Designing a minibinder against a Gp138 family spike protein

The starting design is a 72-residue minibinder of three helices, and it finds no confident resting place on its target, a Gp138 family membrane-puncturing spike protein from Lactobacillus (possibly a single domain of it). All structures and binding effects here are computed; none is measured.

Target: MNTKRHLGINFMDEQFPQLLLSRIYCMMIGTVTRFDGEVADVQPAPLQSDDSKRPMIIACPVLKNALIEFNKDGHAIYKPLKAGDKVLLGFHDRDLENYRGQKTYKLATKRMHSINDGIVLGKF

Starting design: SLREEIRRVAREEFERMRGEAPGVDVDELTARHIDLMLELVERSLGPNPELEDVRGMARVLANLFFRMAAAQ

In silico complex, binder last:
């Protein structure tokens, strides 16, 4: 058992990674402010550390599952998002500026793990 | 009992969707994903989340997991 390596690993494996992870957006609740049939503008629910609102995320792509509800018979029905809908956002690790549903796309920027690259995963 | 609330909500959602993919084993799917769902809820919502937010997130995640299983 390597006690010195264990102590160093605990700091770098636990404390430092937690600091880094706190700066990486994974999922977040938000409220739809606008939906155009393809993309949604979403106000993040969590406030910033100074209690101010986070910037609204413009033109979030919407997964098809977020636009489908199931009736009593288990059949899928299209139901568009509307202002006021509560949604779950997932954050893509690379920019979505050039993404249009194509098989592959070129990055437009170098940004990574940005709150500005949110995808609507589903409606609450 | 956050884990149990997530399990209950996810299983209900899988049951609601079962008609679209009758071959999906709902109990196995629930057991397979419960730990991941709990981790995502805790990471995203923090230590004392509102129950309705937990339920909402569990439903969205369950829907995604069902769709992935049904696409096989």
């Amino acid at each position: 058992m390597n006690t010195k390596r264990h102590l160093g690993i605990n700091f770098m494996d636990e404390q430092f990674p937690q600091l880094l992870l706190s700066r990486i957006y994974c999922m977040m609740i938000g409220t739809v402010t606008r939906f155009d049939g393809e993309v949604a503008d979403v106000q993040p629910a969590p406030l910033q550390s100074d209690d101010s609102k986070r910037p609204m995320i413009i033109a979030c792509p919407v997964l098809k599952n977020a636009l489908i509800e199931f009736n009593k018979d288990g059949h899928a029905i299209y139901k568009p998002l509307k202002a006021g809908d509560k949604v779950l956002l997932g954050f893509h690790d690379r920019d979505l500026e050039n993404y249009r549903g194509q098989k592959t796309y070129k990055l437009a920027t170098k940004r990574m793990h940005s709150i500005n690259d949110g995808i609507v995963l589903g409606k609450f | 009992s956050l884990r149990e609330e997530i399990r209950r909500v996810a299983r209900e959602e899988f049951e609601r969707m079962r008609g679209e993919a009758p071959g999906v084993d709902v109990d196995e799917l629930t057991a397979r994903h419960i730990d991941l769902m709990l981790e995502l809820v805790e990471r995203s919502l923090g230590p004392n989340p509102e129950l309705e937010d937990v339920r909402g997130m569990a439903r969205v995640l369950a829907n995604l997991f069902f769709r992935m299983a049904a696409a096989q």

Each mutant is built on the incumbent, the best design so far, and compared with it. Substitutions are always in the binder, and target residues are marked as such.

Mutant 1. Problem: With no settled contacts to go on, what does Asn63Gln do in helix 3? Solution: It is predicted to be advantageous, and the mutant becomes the incumbent. Gln63 hydrogen-bonds to target Asn65, probably because one extra methylene brings its amide within reach.

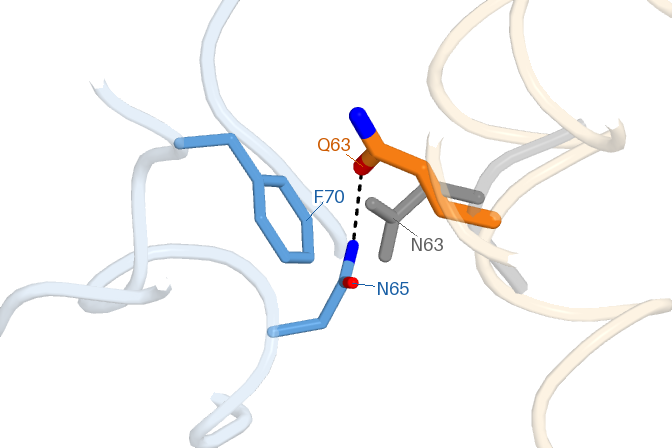
Asn63Gln with target Asn65 and Phe70; in close-ups the old side chain is gray, the new one orange and the target blue. Here and below, any dashes link polar atoms that lie close in one sampled model; the text counts only contacts that most of the models share.

Mutant 2. Problem: Arg59 in helix 3 grazes target Phe124. How does Arg59Trp fare? Solution: It is predicted to be severely damaging, leaving no confident pose. So faint a contact explains little, though a rigid indole may not fit where flexible arginine does.

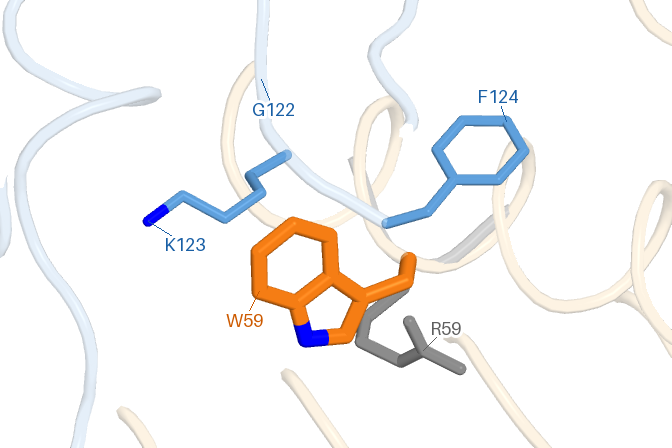
Arg59Trp overlaid on the earlier pose, with target Gly122, Lys123 and Phe124.

Mutant 3. Problem: Gly56, one turn earlier, also brushes target Phe124. What comes of Gly56Arg? Solution: The prediction is heavily damaging, and the binder no longer settles. Glycine may let the helix approach more closely than a long side chain allows.

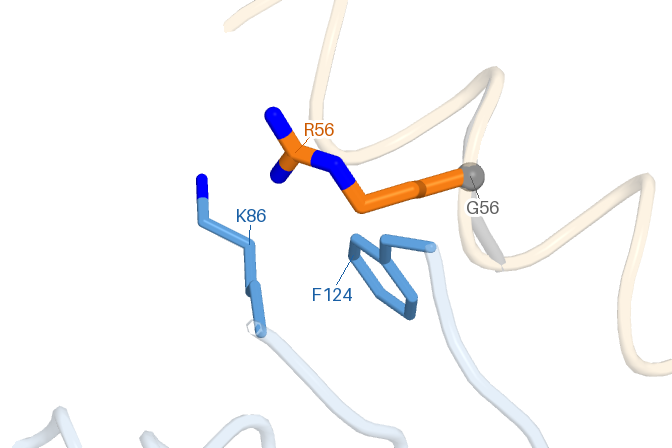
Gly56Arg overlaid on the earlier pose, with target Lys86 and Phe124.

Mutant 4. Problem: Neither Ile34 in helix 2 nor Met68 in helix 3 steadily touches the target. What does Ile34Ala + Met68Gln do? Solution: The pair is predicted to be advantageous and is carried forward. Neither new residue makes a steady contact, while Met57 loses its packing on target Met27, and Val60 on target Phe124. The contacts do not explain the gain, and neither substitution can be credited alone.

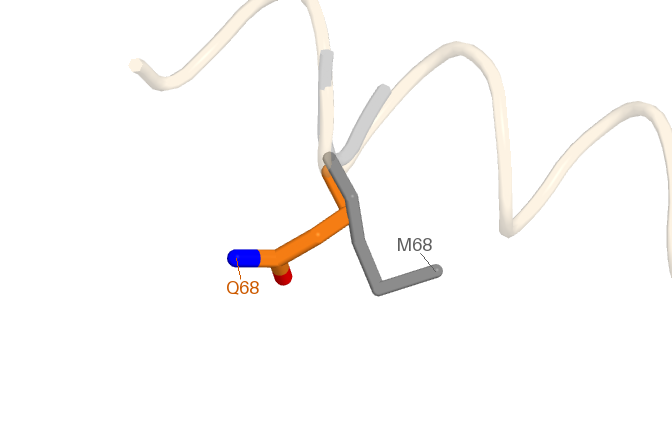
Met68Gln, with no target residue close enough to draw.

Mutant 5. Problem: Gly56 skims target Phe124, and Leu61 in helix 3 rests on target Met27. What follows from Gly56Ser + Leu61Glu? Solution: Together they are predicted to be very damaging, with no reliable placement. Crowding at 56, a charge against greasy methionine, or both could be responsible.

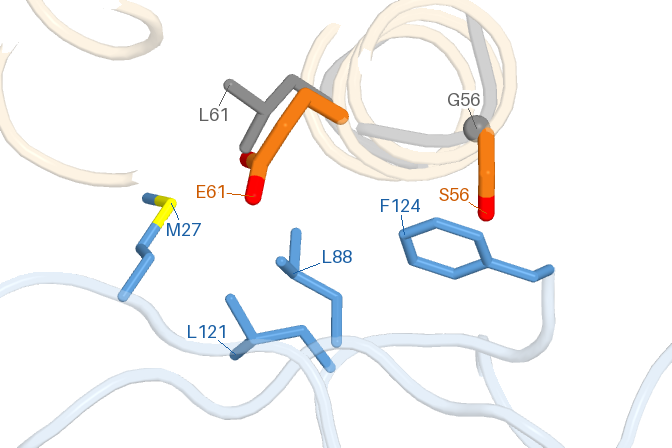
Gly56Ser + Leu61Glu overlaid on the earlier pose, with target Met27, Leu88, Leu121 and Phe124.

Mutant 6. Problem: Gly56 lies by target Phe124, and Gln63 hydrogen-bonds to target Asn65. How does Gly56Ala + Gln63Arg compare? Solution: This mutant is predicted to be severely damaging and has no clear pose. Arginine may not reproduce the amide's bond, but every mutant replacing Gly56 has suffered, so the cause is unresolved.

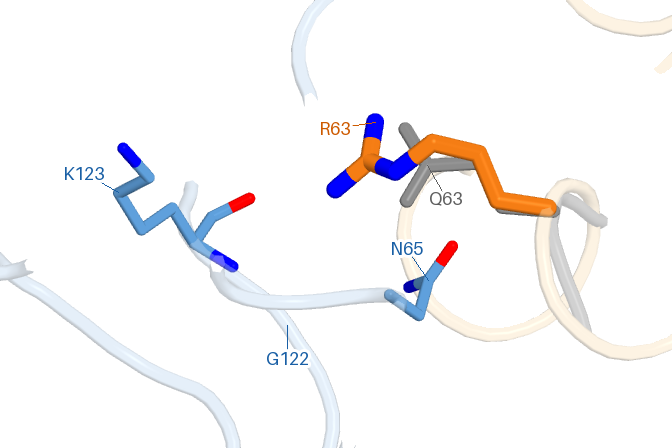
Gln63Arg overlaid on the earlier pose, with target Asn65, Gly122 and Lys123.

Mutant 7. Problem: Leu64 in helix 3 nestles against target Leu63, Asn65 and Leu121. What does Leu64Phe do? Solution: The swap is predicted to be badly damaging, and the pose becomes uncertain. Both residues are hydrophobic, so shape is the likely issue: a flat ring may not fit leucine's space.

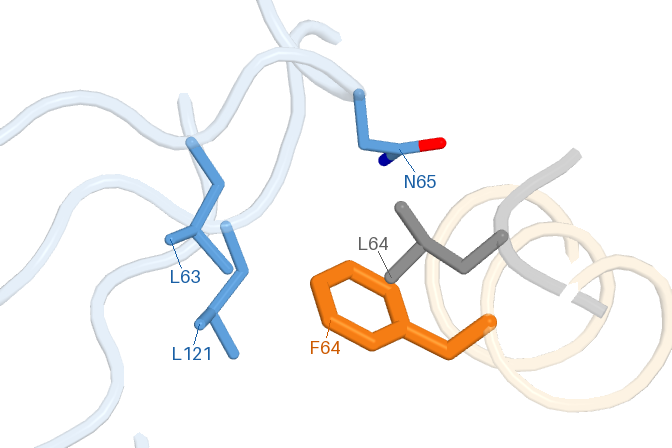
Leu64Phe with target Leu63, Asn65 and Leu121.

Mutant 8. Problem: Ser44 in helix 2 sits against target Met27. What about Ser44Trp? Solution: Tryptophan is predicted to be strongly damaging, with no dependable pose. It is probably too bulky for a spot so near the target's strand.

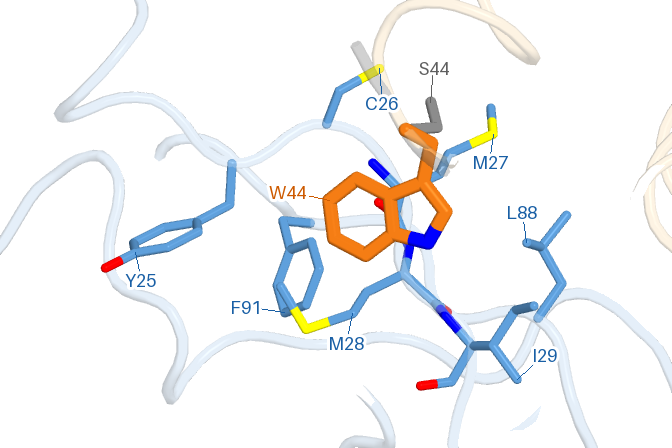
Ser44Trp overlaid on the earlier pose, with target Cys26, Met27 and Ile29.

Mutant 9. Problem: At that same contact with target Met27, what does Ser44Asn do? Solution: Asparagine is predicted to be advantageous, giving a new incumbent. Asn44 packs on target Cys26 and Met27 and hydrogen-bonds to the latter's backbone. The pose shifts: Met57 regains target Met27, Val60 regains target Phe124, and Phe65 meets target Leu21. A compact amide seems to suit the strand's exposed backbone.

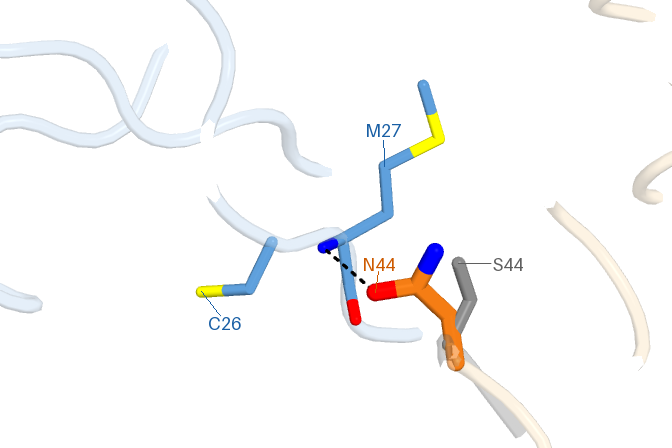
Ser44Asn with target Cys26 and Met27, the old binder overlaid on the new pose.

Mutant 10. Problem: Val60 in helix 3 is surrounded by target Leu88, Leu121, Gly122 and Phe124. How does Val60Met fare? Solution: It is predicted to be severely damaging, and the binder loses its defined position. This hydrophobic patch may need a compact, branched side chain rather than a long, flexible one.

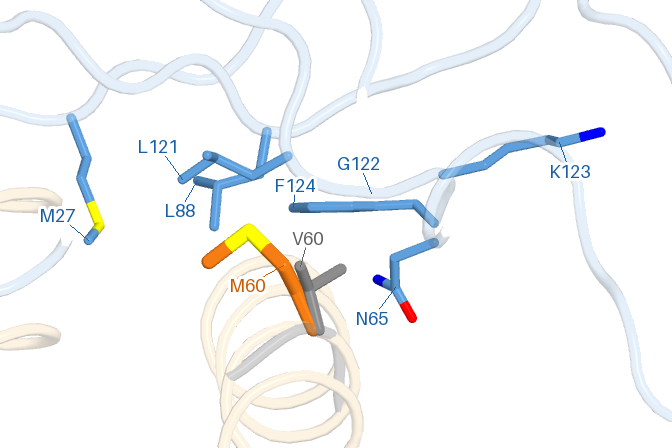
Val60Met overlaid on the earlier pose, with target Leu88, Leu121, Gly122 and Phe124.

Mutant 11. Problem: Arg16 in helix 1 lightly touches target Phe70 and Gly74, while Arg59 now has no steady partner. What comes of Arg16Tyr + Arg59Gln? Solution: The pair is predicted to be highly damaging, with no confident pose. It removes two positive charges, but these sparse contacts do not explain the loss.

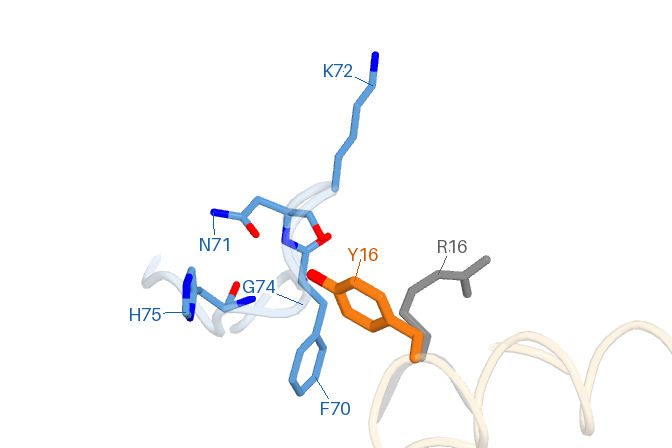
Arg16Tyr overlaid on the earlier pose, with target Phe70 and Gly74.

Mutant 12. Problem: Gly19 in helix 1 has no steady target contact. What does Gly19Asn do? Solution: It is predicted to be tolerated, with no real change, so the incumbent stays. Asn19 just reaches target Asp73, and Asn44 slips off target Cys26. Position 19 appears peripheral.

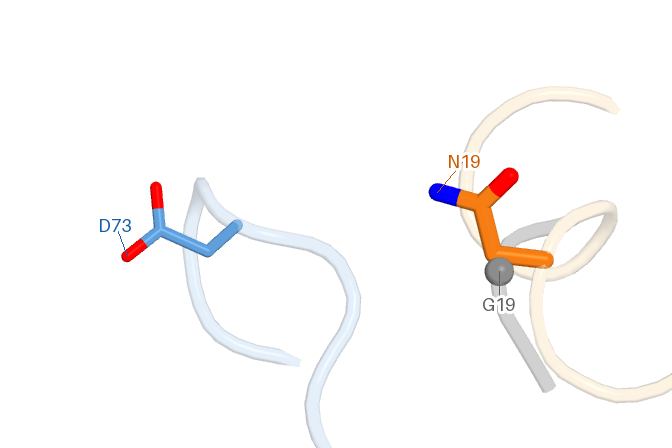
Gly19Asn with target Asp73.

Mutant 13. Problem: Asp53 in helix 3 packs on target Ile29 and forms a salt bridge with target Lys86; Arg59 has no steady partner. What follows from Asp53Leu + Arg59Glu? Solution: The prediction is severely damaging, with no settled pose. Leucine cannot keep the salt bridge, a plausible cause, but every mutant replacing Arg59 has also fared poorly.

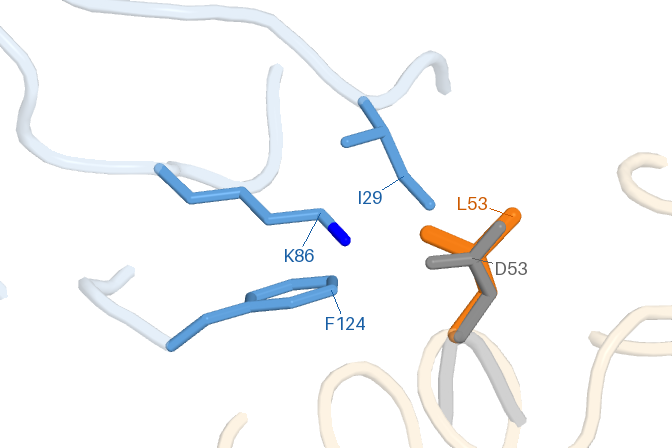
Asp53Leu overlaid on the earlier pose, with target Ile29, Lys86 and Phe124.

Mutant 14. Problem: Arg67 in helix 3 leans on target Asn65. How does Arg67Ala compare? Solution: Alanine is predicted to be tolerated but no better, and is not kept. It only grazes target Phe11, Met12 and Pro17, suggesting that arginine's length and charge contribute little here.

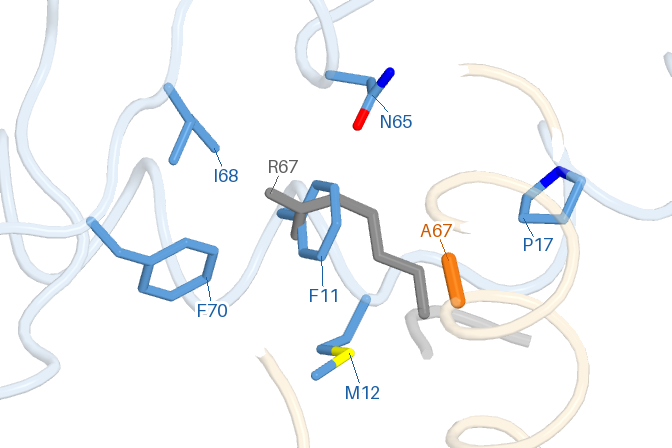
Arg67Ala with target Phe11, Met12, Pro17 and Asn65.

Mutant 15. Problem: Leu45 in helix 2 packs on target Ile29. What does Leu45Glu do? Solution: Glutamate is predicted to be very damaging, and no clear placement survives. It probably forces a carboxylate, which prefers water, against a hydrocarbon surface.

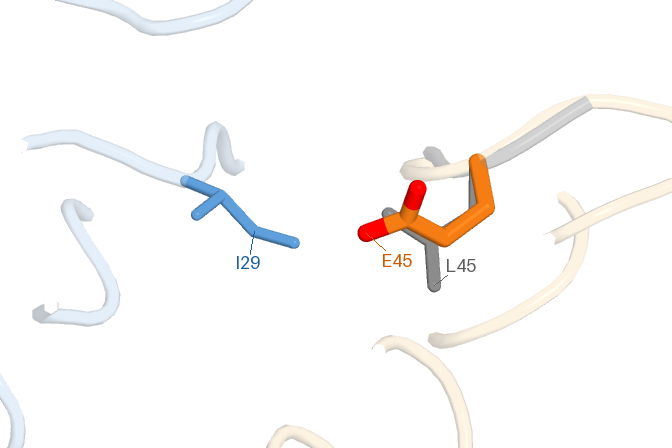
Leu45Glu overlaid on the earlier pose, with target Ile29.

Mutant 16. Problem: Leu61 rests on target Met27, and Arg67 on target Asn65. What about Leu61Arg + Arg67Lys? Solution: The combination is predicted to be heavily damaging, leaving the pose undefined. Since position 67 accepts alanine, the new charge at 61 is the likelier cause.

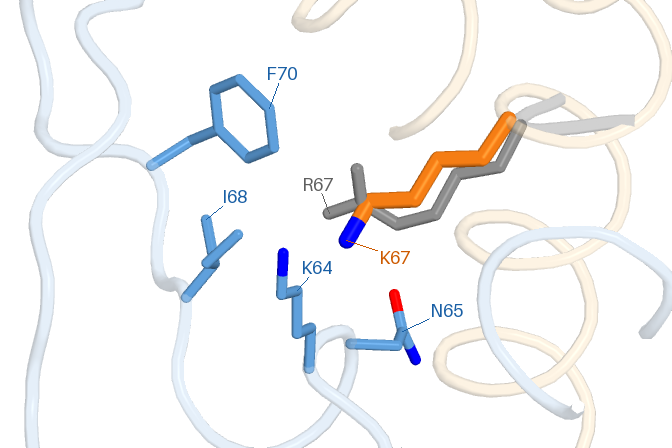
Arg67Lys overlaid on the earlier pose, with target Asn65 and Ile68.

Mutant 17. Problem: With Leu61 still on target Met27, what does Leu61Lys do alone? Solution: It is predicted to be severely damaging, again without a confident pose. This isolates position 61 and, alongside the glutamate and arginine mutants, suggests that its hydrophobic surroundings reject either charge.

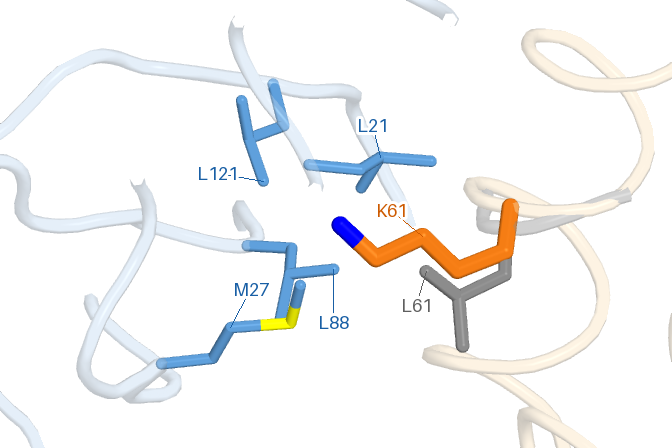
Leu61Lys overlaid on the earlier pose, with target Leu21, Met27, Leu88 and Leu121.

Mutant 18. Problem: Glu13 in helix 1 has no steady contact, and Val60 packs on target Leu88, Leu121, Gly122 and Phe124. How does Glu13Gln + Val60Ile fare? Solution: The pair is predicted to be advantageous and takes over as incumbent. Gln13 brushes target Phe70. Ile60 packs on target Leu88, Gly122, Lys123 and Phe124, and its backbone hydrogen-bonds to target Asn65. Arg59 gains a hydrogen bond to the target backbone at Lys123, as does Gln63 at Asn65 and Ile68. Isoleucine may fill the patch better while keeping valine's branching, but neither substitution is tested alone.

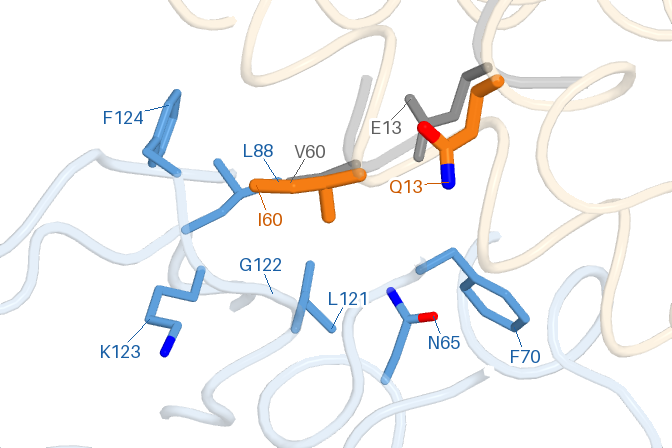
Glu13Gln + Val60Ile with target Asn65, Phe70, Leu88 and Phe124.

Mutant 19. Problem: Arg67 now packs on target Ile68. What does Arg67Lys do by itself? Solution: Lysine is predicted to be tolerated, essentially neutral, and the incumbent stands. Lys67 lies on target Asn65. Ile60 gains target Leu121 but loses its backbone bond, and Arg16 leaves target Phe70. Position 67 again looks permissive.

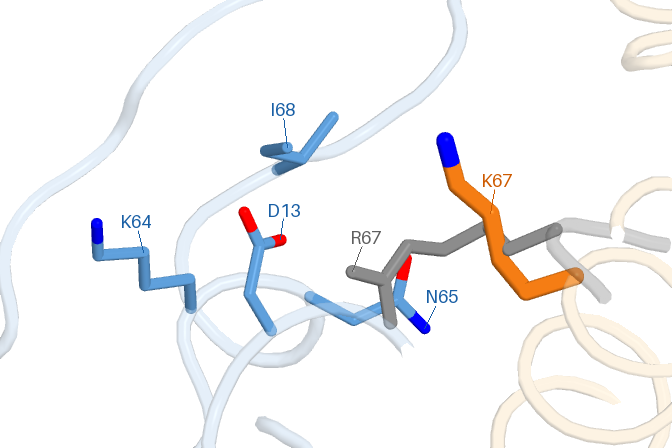
Arg67Lys with target Asn65 and Ile68.

The best design is mutant 18, carrying Glu13Gln + Ile34Ala + Ser44Asn + Val60Ile + Asn63Gln + Met68Gln. It is predicted to be far better than the start, with a confidently modelled interface.

Final design: SLREEIRRVAREQFERMRGEAPGVDVDELTARHADLMLELVERNLGPNPELEDVRGMARILAQLFFRQAAAQ

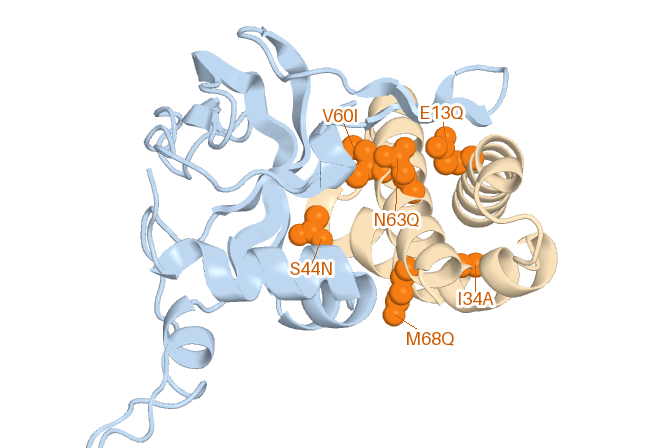
The final complex, with the target pale blue, the binder pale orange and side chains that differ from the start as orange spheres.

The predictions favor a hydrophobic center on helix 3: branched Ile60 against target Leu88 and Phe124, Met57 against target Met27 and Leu88, Leu61 and Phe65 on target Leu21, and Leu64 by target Asn65. Helix 2 adds Leu40 and Leu45 on target Met27 and Ile29, while Arg16, Met17 and Glu20 of helix 1 cover target Phe70.

Around this center, they favor polar groups that reach the target's backbone: a short amide at 44, a longer one at 63 and arginine at 59. Asp53, paired with target Lys86, and tiny Gly56 look worth keeping, while positions 19 and 67 allow some variation. The predictions disfavor charge at 45 or 61, methionine at 60, a long side chain at 56, and large aromatic rings at 44, 59 or 64.